# Mutating a nanobody against TsaE

The target is the tRNA threonylcarbamoyladenosine biosynthesis protein TsaE, from candidate phyla bacteria.

Target sequence: MIPDFTMKRKTKNARETKALAKQILKNHPKHKIWLLYGDLGAGKTTFVKGLGRALGLRESQIKSPTFTFVVEFEPLIHYDLYRLDALDDLTLELLNEHLATGKRVVIEWPEKIERHLTLPHLKIRFSHEGGDQRSIEIS

Starting nanobody, numbered sequentially along the chain: QVQLVESGGGLVQAGGSLRLSCAASGSIDNFIAIGWYRQAPGKQRELVAAIILRRKLRYADSVKGRFTLSRDNAKNTVYLQMNSLKPEDTAVYYCNVLINGRYWGQGTQVTVSS

Structure prediction before any mutation:
Amino acid sequence: MIPDFTMKRKTKNARETKALAKQILKNHPKHKIWLLYGDLGAGKTTFVKGLGRALGLRESQIKSPTFTFVVEFEPLIHYDLYRLDALDDLTLELLNEHLATGKRVVIEWPEKIERHLTLPHLKIRFSHEGGDQRSIEIS
Amino acid sequence: QVQLVESGGGLVQAGGSLRLSCAASGSIDNFIAIGWYRQAPGKQRELVAAIILRRKLRYADSVKGRFTLSRDNAKNTVYLQMNSLKPEDTAVYYCNVLINGRYWGQGTQVTVSS
Repeated sequence: MIPDFTMKRKTKNARETKALAKQILKNHPKHKIWLLYGDLGAGKTTFVKGLGRALGLRESQIKSPTFTFVVEFEPLIHYDLYRLDALDDLTLELLNEHLATGKRVVIEWPEKIERHLTLPHLKIRFSHEGGDQRSIEIS
Repeated sequence: QVQLVESGGGLVQAGGSLRLSCAASGSIDNFIAIGWYRQAPGKQRELVAAIILRRKLRYADSVKGRFTLSRDNAKNTVYLQMNSLKPEDTAVYYCNVLINGRYWGQGTQVTVSS
């Protein structure tokens, strides 16, 4: 399916990347599933810090759960699937149970699970633009 | 931090039973998932049984109907009751909790003789 909406933004630094997360939350309050694509250091975790802050968390609570693969907060469930070599039944089962709660779920490195998602979601792609600048596409 | 200590492993004849215990030294009240994995020599570690989001029980197909996962909140302990044991169940069994991190015990050996 070709997306009907694509929004593209550039950010100059981490502060702007965090602020963009708040703007997207305001503009897409019904999209509970956010898929974050991009290479290491492209701004995904910085963006999640902005999202978490907009949802009432302290930024210091938010670290990428690369080794633990998921962290659960009251307003937000944060996955990082970077180290997932093979998709297993427990990961899918856990994800489905989290989606059933109705909580917001943000997923870094979603490539291995994206074809299993049937619910509406946002795709957010991060790219380096030199220095601290980032290009962020939302569809 | 959570430390996990498994106990209850040992040698048992085929058809017998064992009960594994996993005692946690720190609070696990807010676990995301807790349960048991096993690893036989030369094989990958596999899920045996888990409680997911404090409510849903998940069993591997190979153990359904024979193994029962239970929890004693007062003792901060998770149990795996293993009945009708087969030689194929021989493995090191590991307790695992997913909470603010993933924590593993050191494992307990289960050996089922024919």

Every structure and binding outcome here is a computed prediction, and none has been measured.

## Design 1: p.Leu98Ile

If p.Leu98Ile is tested, it should come out far ahead of the starting nanobody, our first incumbent. With leucine at this CDR3 position, the binder has no reliably modelled pose. With isoleucine it has one, and Ile98 rests against the target's loop residue Phe69 and helix residues Leu90 and Leu94. The two side chains are hydrophobic isomers, but isoleucine branches nearer the backbone, so shape probably makes the difference. This design becomes the incumbent.

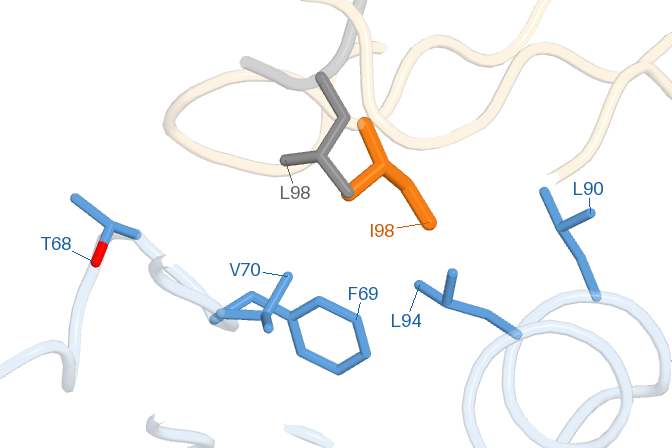
Binder p.Leu98Ile near target Phe69, Leu90 and Leu94, with the old side chain gray, the new one orange and target residues blue. Here and below, any dashes link polar atoms that lie close in one sampled model; some don't hold up in repeat predictions, and the text doesn't count them.

## Design 2: p.Ile32Leu

Against the target, the p.Ile32Leu variant is predicted to perform on par with the incumbent. In CDR1, Ile32 lies against the target's Glu72 and Leu94, and leucine keeps both while also reaching Val70. Elsewhere, the binder's Asn96 gains contact with target Leu90 as its Ile52 loses it. The site appears to accept either isomer, and the incumbent stays.

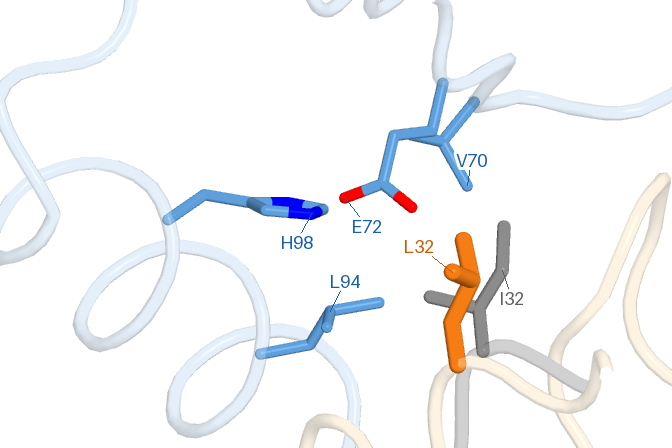
Binder p.Ile32Leu beside target Val70, Glu72 and Leu94.

## Design 3: p.Arg54Thr

The modelled interaction of the p.Arg54Thr variant loses strength against the incumbent. Arg54, in CDR2, forms a salt bridge with Glu72 on a target strand, whereas the short, neutral threonine makes no lasting contact. Its neighbors suffer too: Ile52 leaves target Leu90, Arg55 loses its salt bridge to Glu97, and Arg58 stops packing against Glu93. The cost may therefore be spread across CDR2. Arg54 is retained.

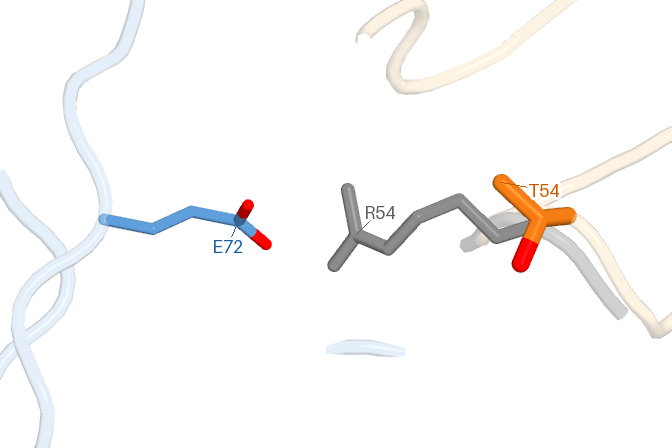
Binder p.Arg54Thr and target Glu72.

## Design 4: p.Ile98Tyr

For p.Ile98Tyr versus the incumbent, the prediction is far weaker binding. Ile98 sits among the target's Phe69, Leu90 and Leu94, but with tyrosine the binder no longer settles into a credible pose. A large, flat ring tipped with a hydroxyl is probably a poor match for a patch that suits a compact aliphatic group. Ile98 stays.

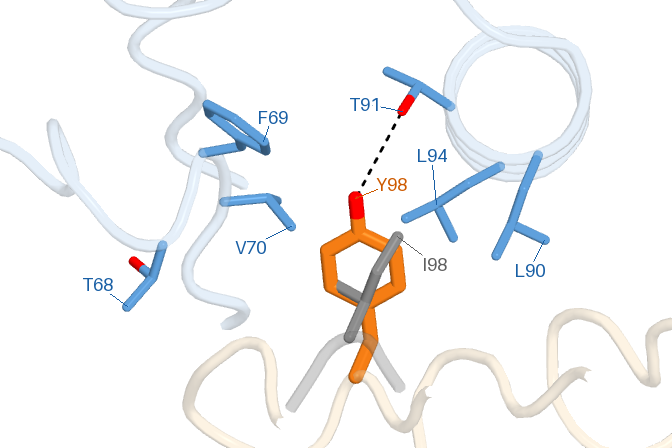
Binder p.Ile98Tyr amid target Phe69, Leu90 and Leu94.

## Design 5: p.Leu53Phe and p.Ile98Val

In the variant with p.Leu53Phe and p.Ile98Val, the predicted interaction is greatly weakened. Leu53, in CDR2, lies along the target helix at Leu94, Glu97 and His98, and phenylalanine keeps Glu97 and His98 but gives up Leu94. Valine, a carbon shorter than isoleucine, holds target Phe69 but reaches neither Leu90 nor Leu94. The binder's Leu47 also leaves Asp89 and Leu90, and its Ile52 leaves Leu94.

The hydrophobic grip on the helix seems to loosen, though we cannot divide the blame between the mutations. Neither is kept.

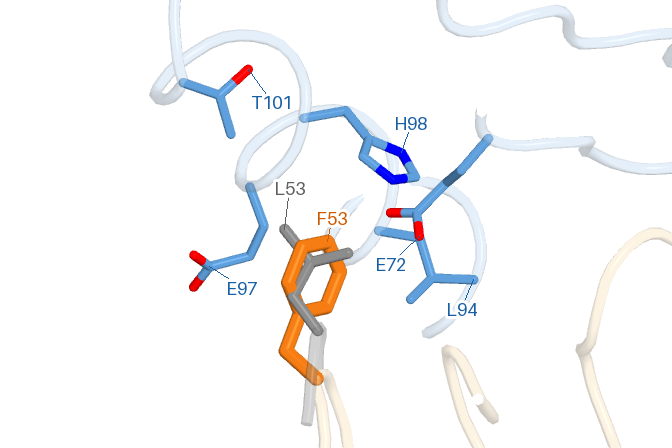
Binder p.Leu53Phe near target Leu94, Glu97 and His98.

## Design 6: p.Arg54Asn

If tested, p.Arg54Asn should fall behind the incumbent. Like threonine, asparagine gives up the salt bridge to target Glu72 and finds no stable partner. Meanwhile, the binder's Arg102 trades packing against Phe69 for a hydrogen bond to Thr91. Both replacements suggest that a short polar group cannot supply arginine's reach and charge in this incumbent, so Arg54 remains.

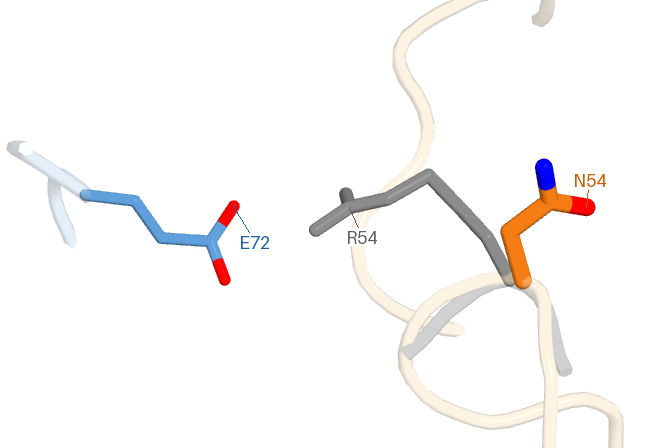
Binder p.Arg54Asn and target Glu72.

## Design 7: p.Leu53Val and p.Ile98Arg

The variant carrying p.Leu53Val and p.Ile98Arg is expected to perform far worse than the incumbent. No trustworthy pose emerges, so nothing can be said to replace Leu53's contacts with the target helix or Ile98's with Phe69, Leu90 and Leu94. Burying arginine's charge among hydrophobic residues is a plausible cause, but the shorter side chain at 53 may contribute. Both mutations are dropped.

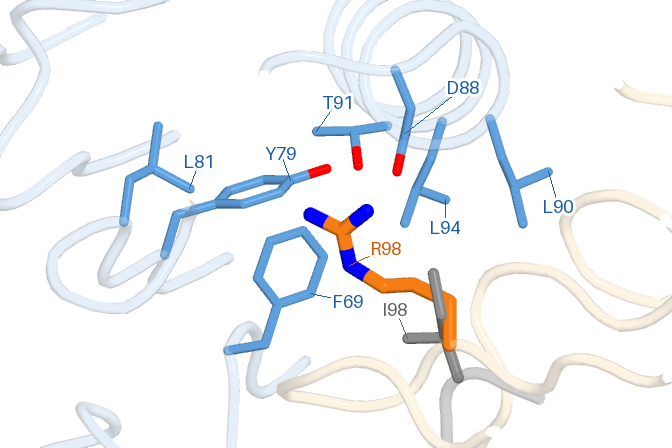
Binder p.Ile98Arg, with the variant overlaid on the earlier design's pose, near target Phe69, Leu90 and Leu94.

## Design 8: p.Leu53Arg

The computed interaction of the p.Leu53Arg variant loses strength relative to the incumbent. Arginine abandons leucine's packing against target Leu94, Glu97 and His98 and forms a salt bridge with Glu72 instead. The binder's Arg55 also loses its bridge to Glu97. The new ion pair apparently does not repay these losses, and Leu53 is retained.

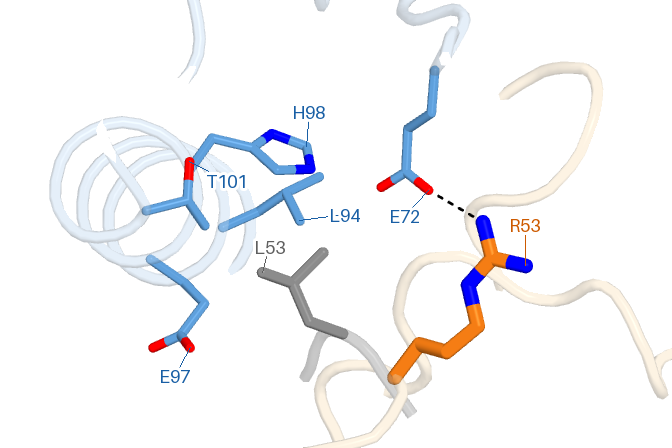
Binder p.Leu53Arg with target Glu72, Leu94, Glu97 and His98.

## Design 9: p.Asn100His

Comparing p.Asn100His with the incumbent, the prediction is stronger binding. Asn100, in CDR3, only grazes the target's Thr68. His100 makes backbone-to-backbone hydrogen bonds with Phe69 and Val70, where a target loop runs into a strand. Since these bonds use main-chain atoms, histidine probably helps indirectly, by favoring a CDR3 conformation that lines the backbones up. This design is the new incumbent.

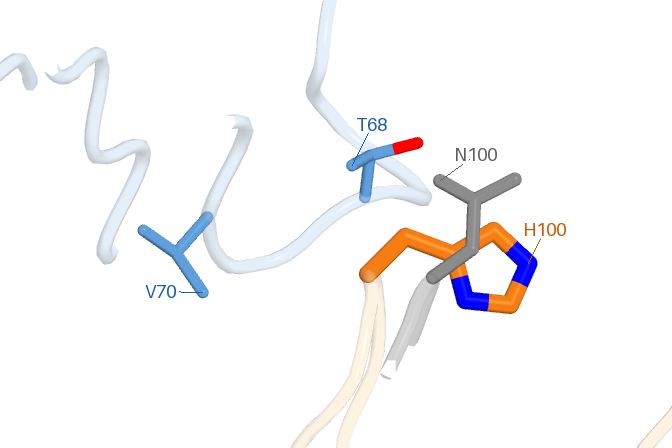
Binder p.Asn100His beside target Thr68 and Val70.

## Design 10: p.Arg102Ala

In the p.Arg102Ala variant, the modelled interaction is sharply weakened. Arg102, in CDR3, does double duty, packing against the target's Phe69 and forming a salt bridge with its Asp88. Alanine merely brushes Phe69 and has no charge to offer. Because both roles go at once, this design alone cannot tell us which matters more. Arg102 stays.

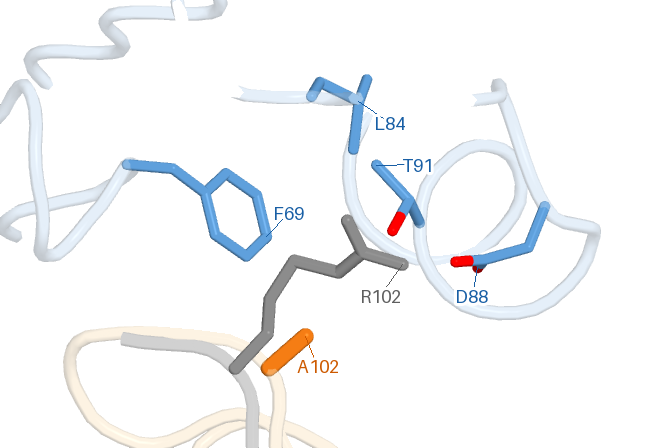
Binder p.Arg102Ala near target Phe69 and Asp88.

## Design 11: p.Gly35Ser and p.Arg58Lys

If p.Gly35Ser and p.Arg58Lys are tested together, they should trail the incumbent. In CDR1, Ser35 skims target Leu90 just as glycine does. In CDR2, Lys58 preserves arginine's salt bridge to Glu93 and packs against it, and the binder's Lys56 pairs with Glu93 as well.

The losses gather around target Leu90: the binder's Ala33 and Ile98 stop packing against it, and Tyr37 loses a hydrogen bond to its backbone. Serine may crowd this spot, although neither mutation is tried alone. The incumbent stands.

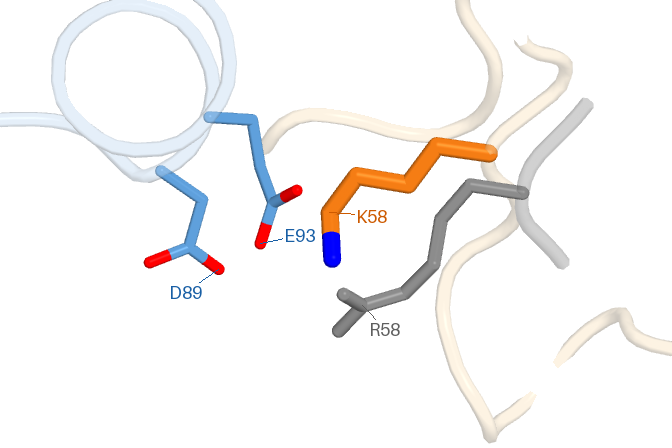
Binder p.Arg58Lys near target Asp89 and Glu93.

## Design 12: p.Arg102Phe

Against the target, the p.Arg102Phe variant is predicted to fare far worse than the incumbent. Phenylalanine keeps the packing against target Phe69 and lies against Asp88, but cannot form arginine's salt bridge. Read alongside the alanine design, this suggests that bulk is not enough and that the positive charge matters. Arg102 is kept.

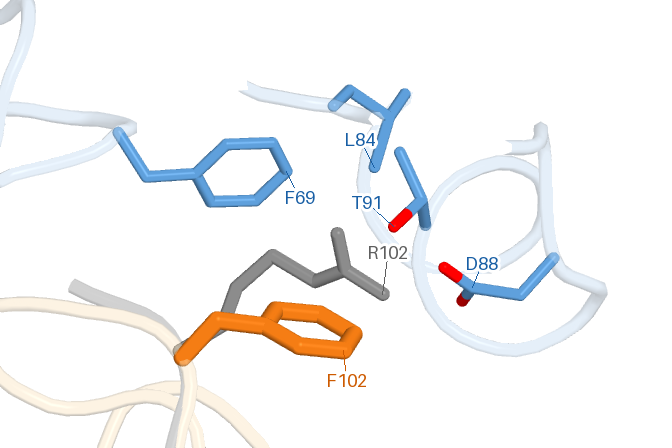
Binder p.Arg102Phe near target Phe69 and Asp88.

## Design 13: p.Ile98Leu

The predicted interaction of the p.Ile98Leu variant loses much of the incumbent's strength. Restoring the original leucine leaves no dependable pose in place of the one where Ile98 meets target Phe69, Leu90 and Leu94. Even His100 does not compensate, which supports the idea that this position depends on shape as well as hydrophobicity. Ile98 remains.

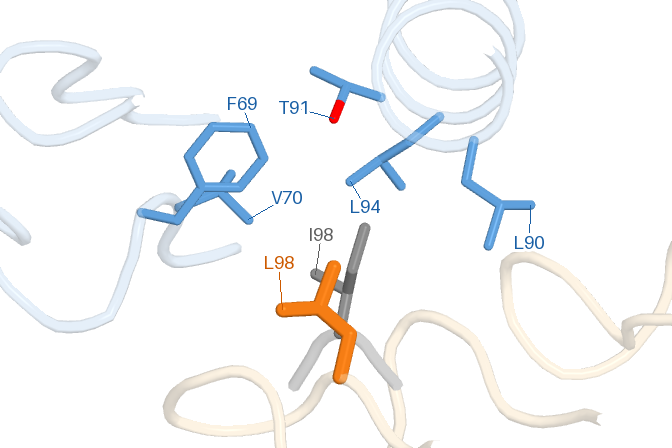
Binder p.Ile98Leu amid target Phe69, Leu90 and Leu94.

## Design 14: p.Ile32Leu and p.Asn96Gln

For p.Ile32Leu with p.Asn96Gln versus the incumbent, the prediction is stronger binding. Leu32 again adds target Val70 to the existing contacts with Glu72 and Leu94. In CDR3, Asn96 hardly reaches Leu90, while glutamine, a methylene longer, packs against it and hydrogen-bonds to Asp88. The binder's Ile98 also gains Thr91. Arg54 loses its salt bridge to Glu72, so that pairing appears dispensable here.

The earlier tie for p.Ile32Leu alone points toward Gln96, but that comparison lacks His100, and the two mutations may cooperate. Both enter the new incumbent.

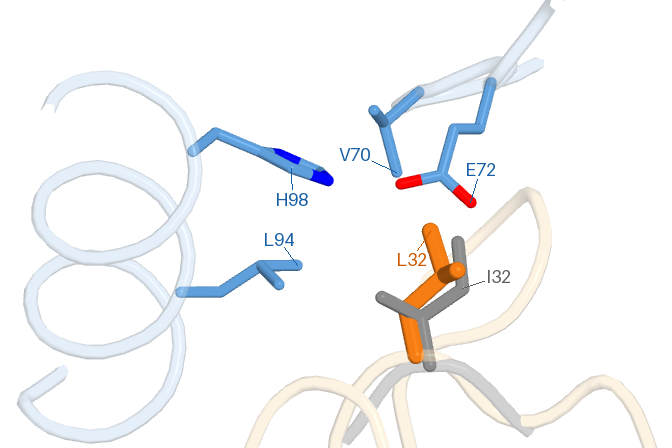
Binder p.Ile32Leu with target Val70, Glu72 and Leu94.

## Design 15: p.Gly35His and p.Ile98His

In the variant with p.Gly35His and p.Ile98His, the computed interaction is greatly weakened. His35 presses against target Leu90, which glycine scarcely contacts. Histidine at binder position 98 keeps only Leu94, losing Phe69, Leu90 and Thr91. The binder's Leu32 leaves Val70 and its Ala33 leaves Leu90 and Leu94, although Arg54 regains its bridge to Glu72. These polar rings probably disrupt the close hydrophobic fit, but their separate effects are unknown. Neither is carried forward.

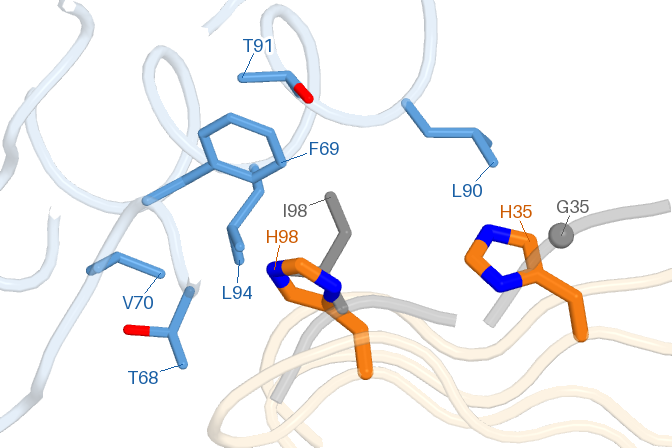
Binder p.Ile98His and p.Gly35His around target Phe69, Leu90, Thr91 and Leu94.

## Design 16: p.Ile98Val and p.Arg102Asp

If tested, p.Ile98Val with p.Arg102Asp should come out far behind the incumbent. This time valine retains target Phe69, Leu90 and Leu94, losing only Thr91. Asp102 still packs against Phe69, but puts a negative charge beside target Asp88 where arginine forms a salt bridge. The binder's His100 loses its backbone bonds to Phe69 and Val70 and rests against Thr68 instead.

Charge repulsion fits the other results at 102, though valine may share responsibility. The incumbent is unchanged.

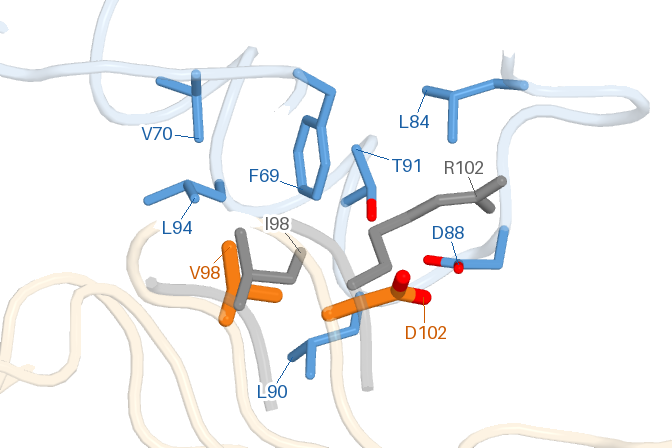
Binder p.Ile98Val and p.Arg102Asp near target Phe69, Asp88, Leu90 and Leu94.

## Design 17: p.Ile52Phe

The p.Ile52Phe variant is expected to perform about as well as the incumbent. Ile52, in CDR2, lies against the target helix at Glu93, Leu94 and Glu97. Phenylalanine keeps these contacts and extends to Leu90. There seems to be room for the ring, but the contacts do not explain why its extra reach brings no gain. Ile52 stays.

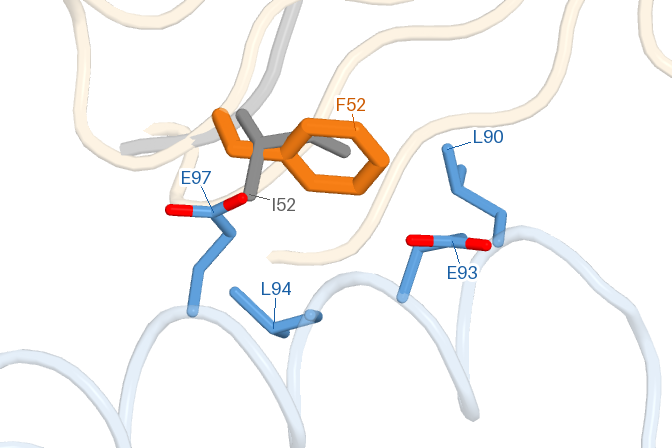
Binder p.Ile52Phe along target Leu90, Glu93, Leu94 and Glu97.

## The best design

Design 14 is the best overall, carrying p.Ile32Leu, p.Asn96Gln, p.Leu98Ile and p.Asn100His. It has a confidently modelled interface and is predicted to bind far better than the starting nanobody.

Final sequence: QVQLVESGGGLVQAGGSLRLSCAASGSIDNFLAIGWYRQAPGKQRELVAAIILRRKLRYADSVKGRFTLSRDNAKNTVYLQMNSLKPEDTAVYYCQVIIHGRYWGQGTQVTVSS

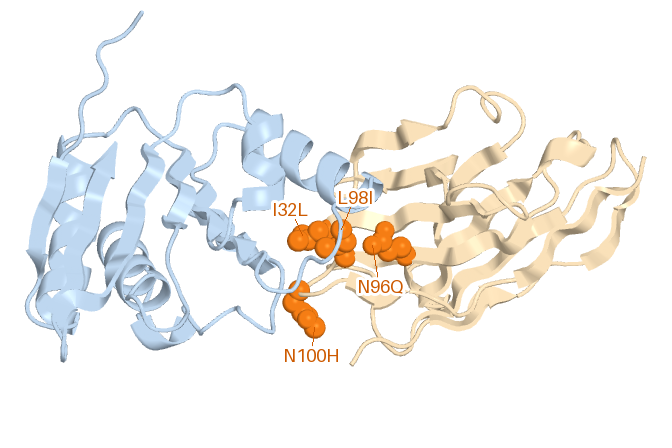
The whole final complex, with the target pale blue, the binder pale orange and side chains that differ from the start as orange spheres.

## What TsaE wants from a binder

The predictions favor a close hydrophobic fit over the target's Phe69, Leu90 and Leu94. Isoleucine at binder position 98 is central, and leucine at 53 is preferred along the helix. Ala33 and the framework residues Tyr37 and Leu47 complete the packing around Leu90, though none is varied. Position 32 accepts leucine or isoleucine, and 52 accepts isoleucine or phenylalanine.

Around this core, the predictions favor partners for the target's acidic residues. Target Asp88 takes a salt bridge from Arg102 and hydrogen bonds from Gln96 and Tyr37, while Glu93 and Glu97 are served by the basic CDR2 residues Arg55, Lys56 and Arg58. Histidine at 100 is favored, apparently for backbone pairing with target Phe69 and Val70. Arginine at 54 is preferred to short polar residues, although its bridge to Glu72 is absent from the best design.

The predictions argue against leucine or tyrosine at 98, arginine at 53, and losing the positive charge at 102. They also disfavor, on the weaker evidence of paired mutations, valine, histidine or arginine at 98, phenylalanine or valine at 53, and serine or histidine in place of Gly35. Above all, they discourage new polar contacts that come at the expense of packing against the target's Leu90 and Leu94.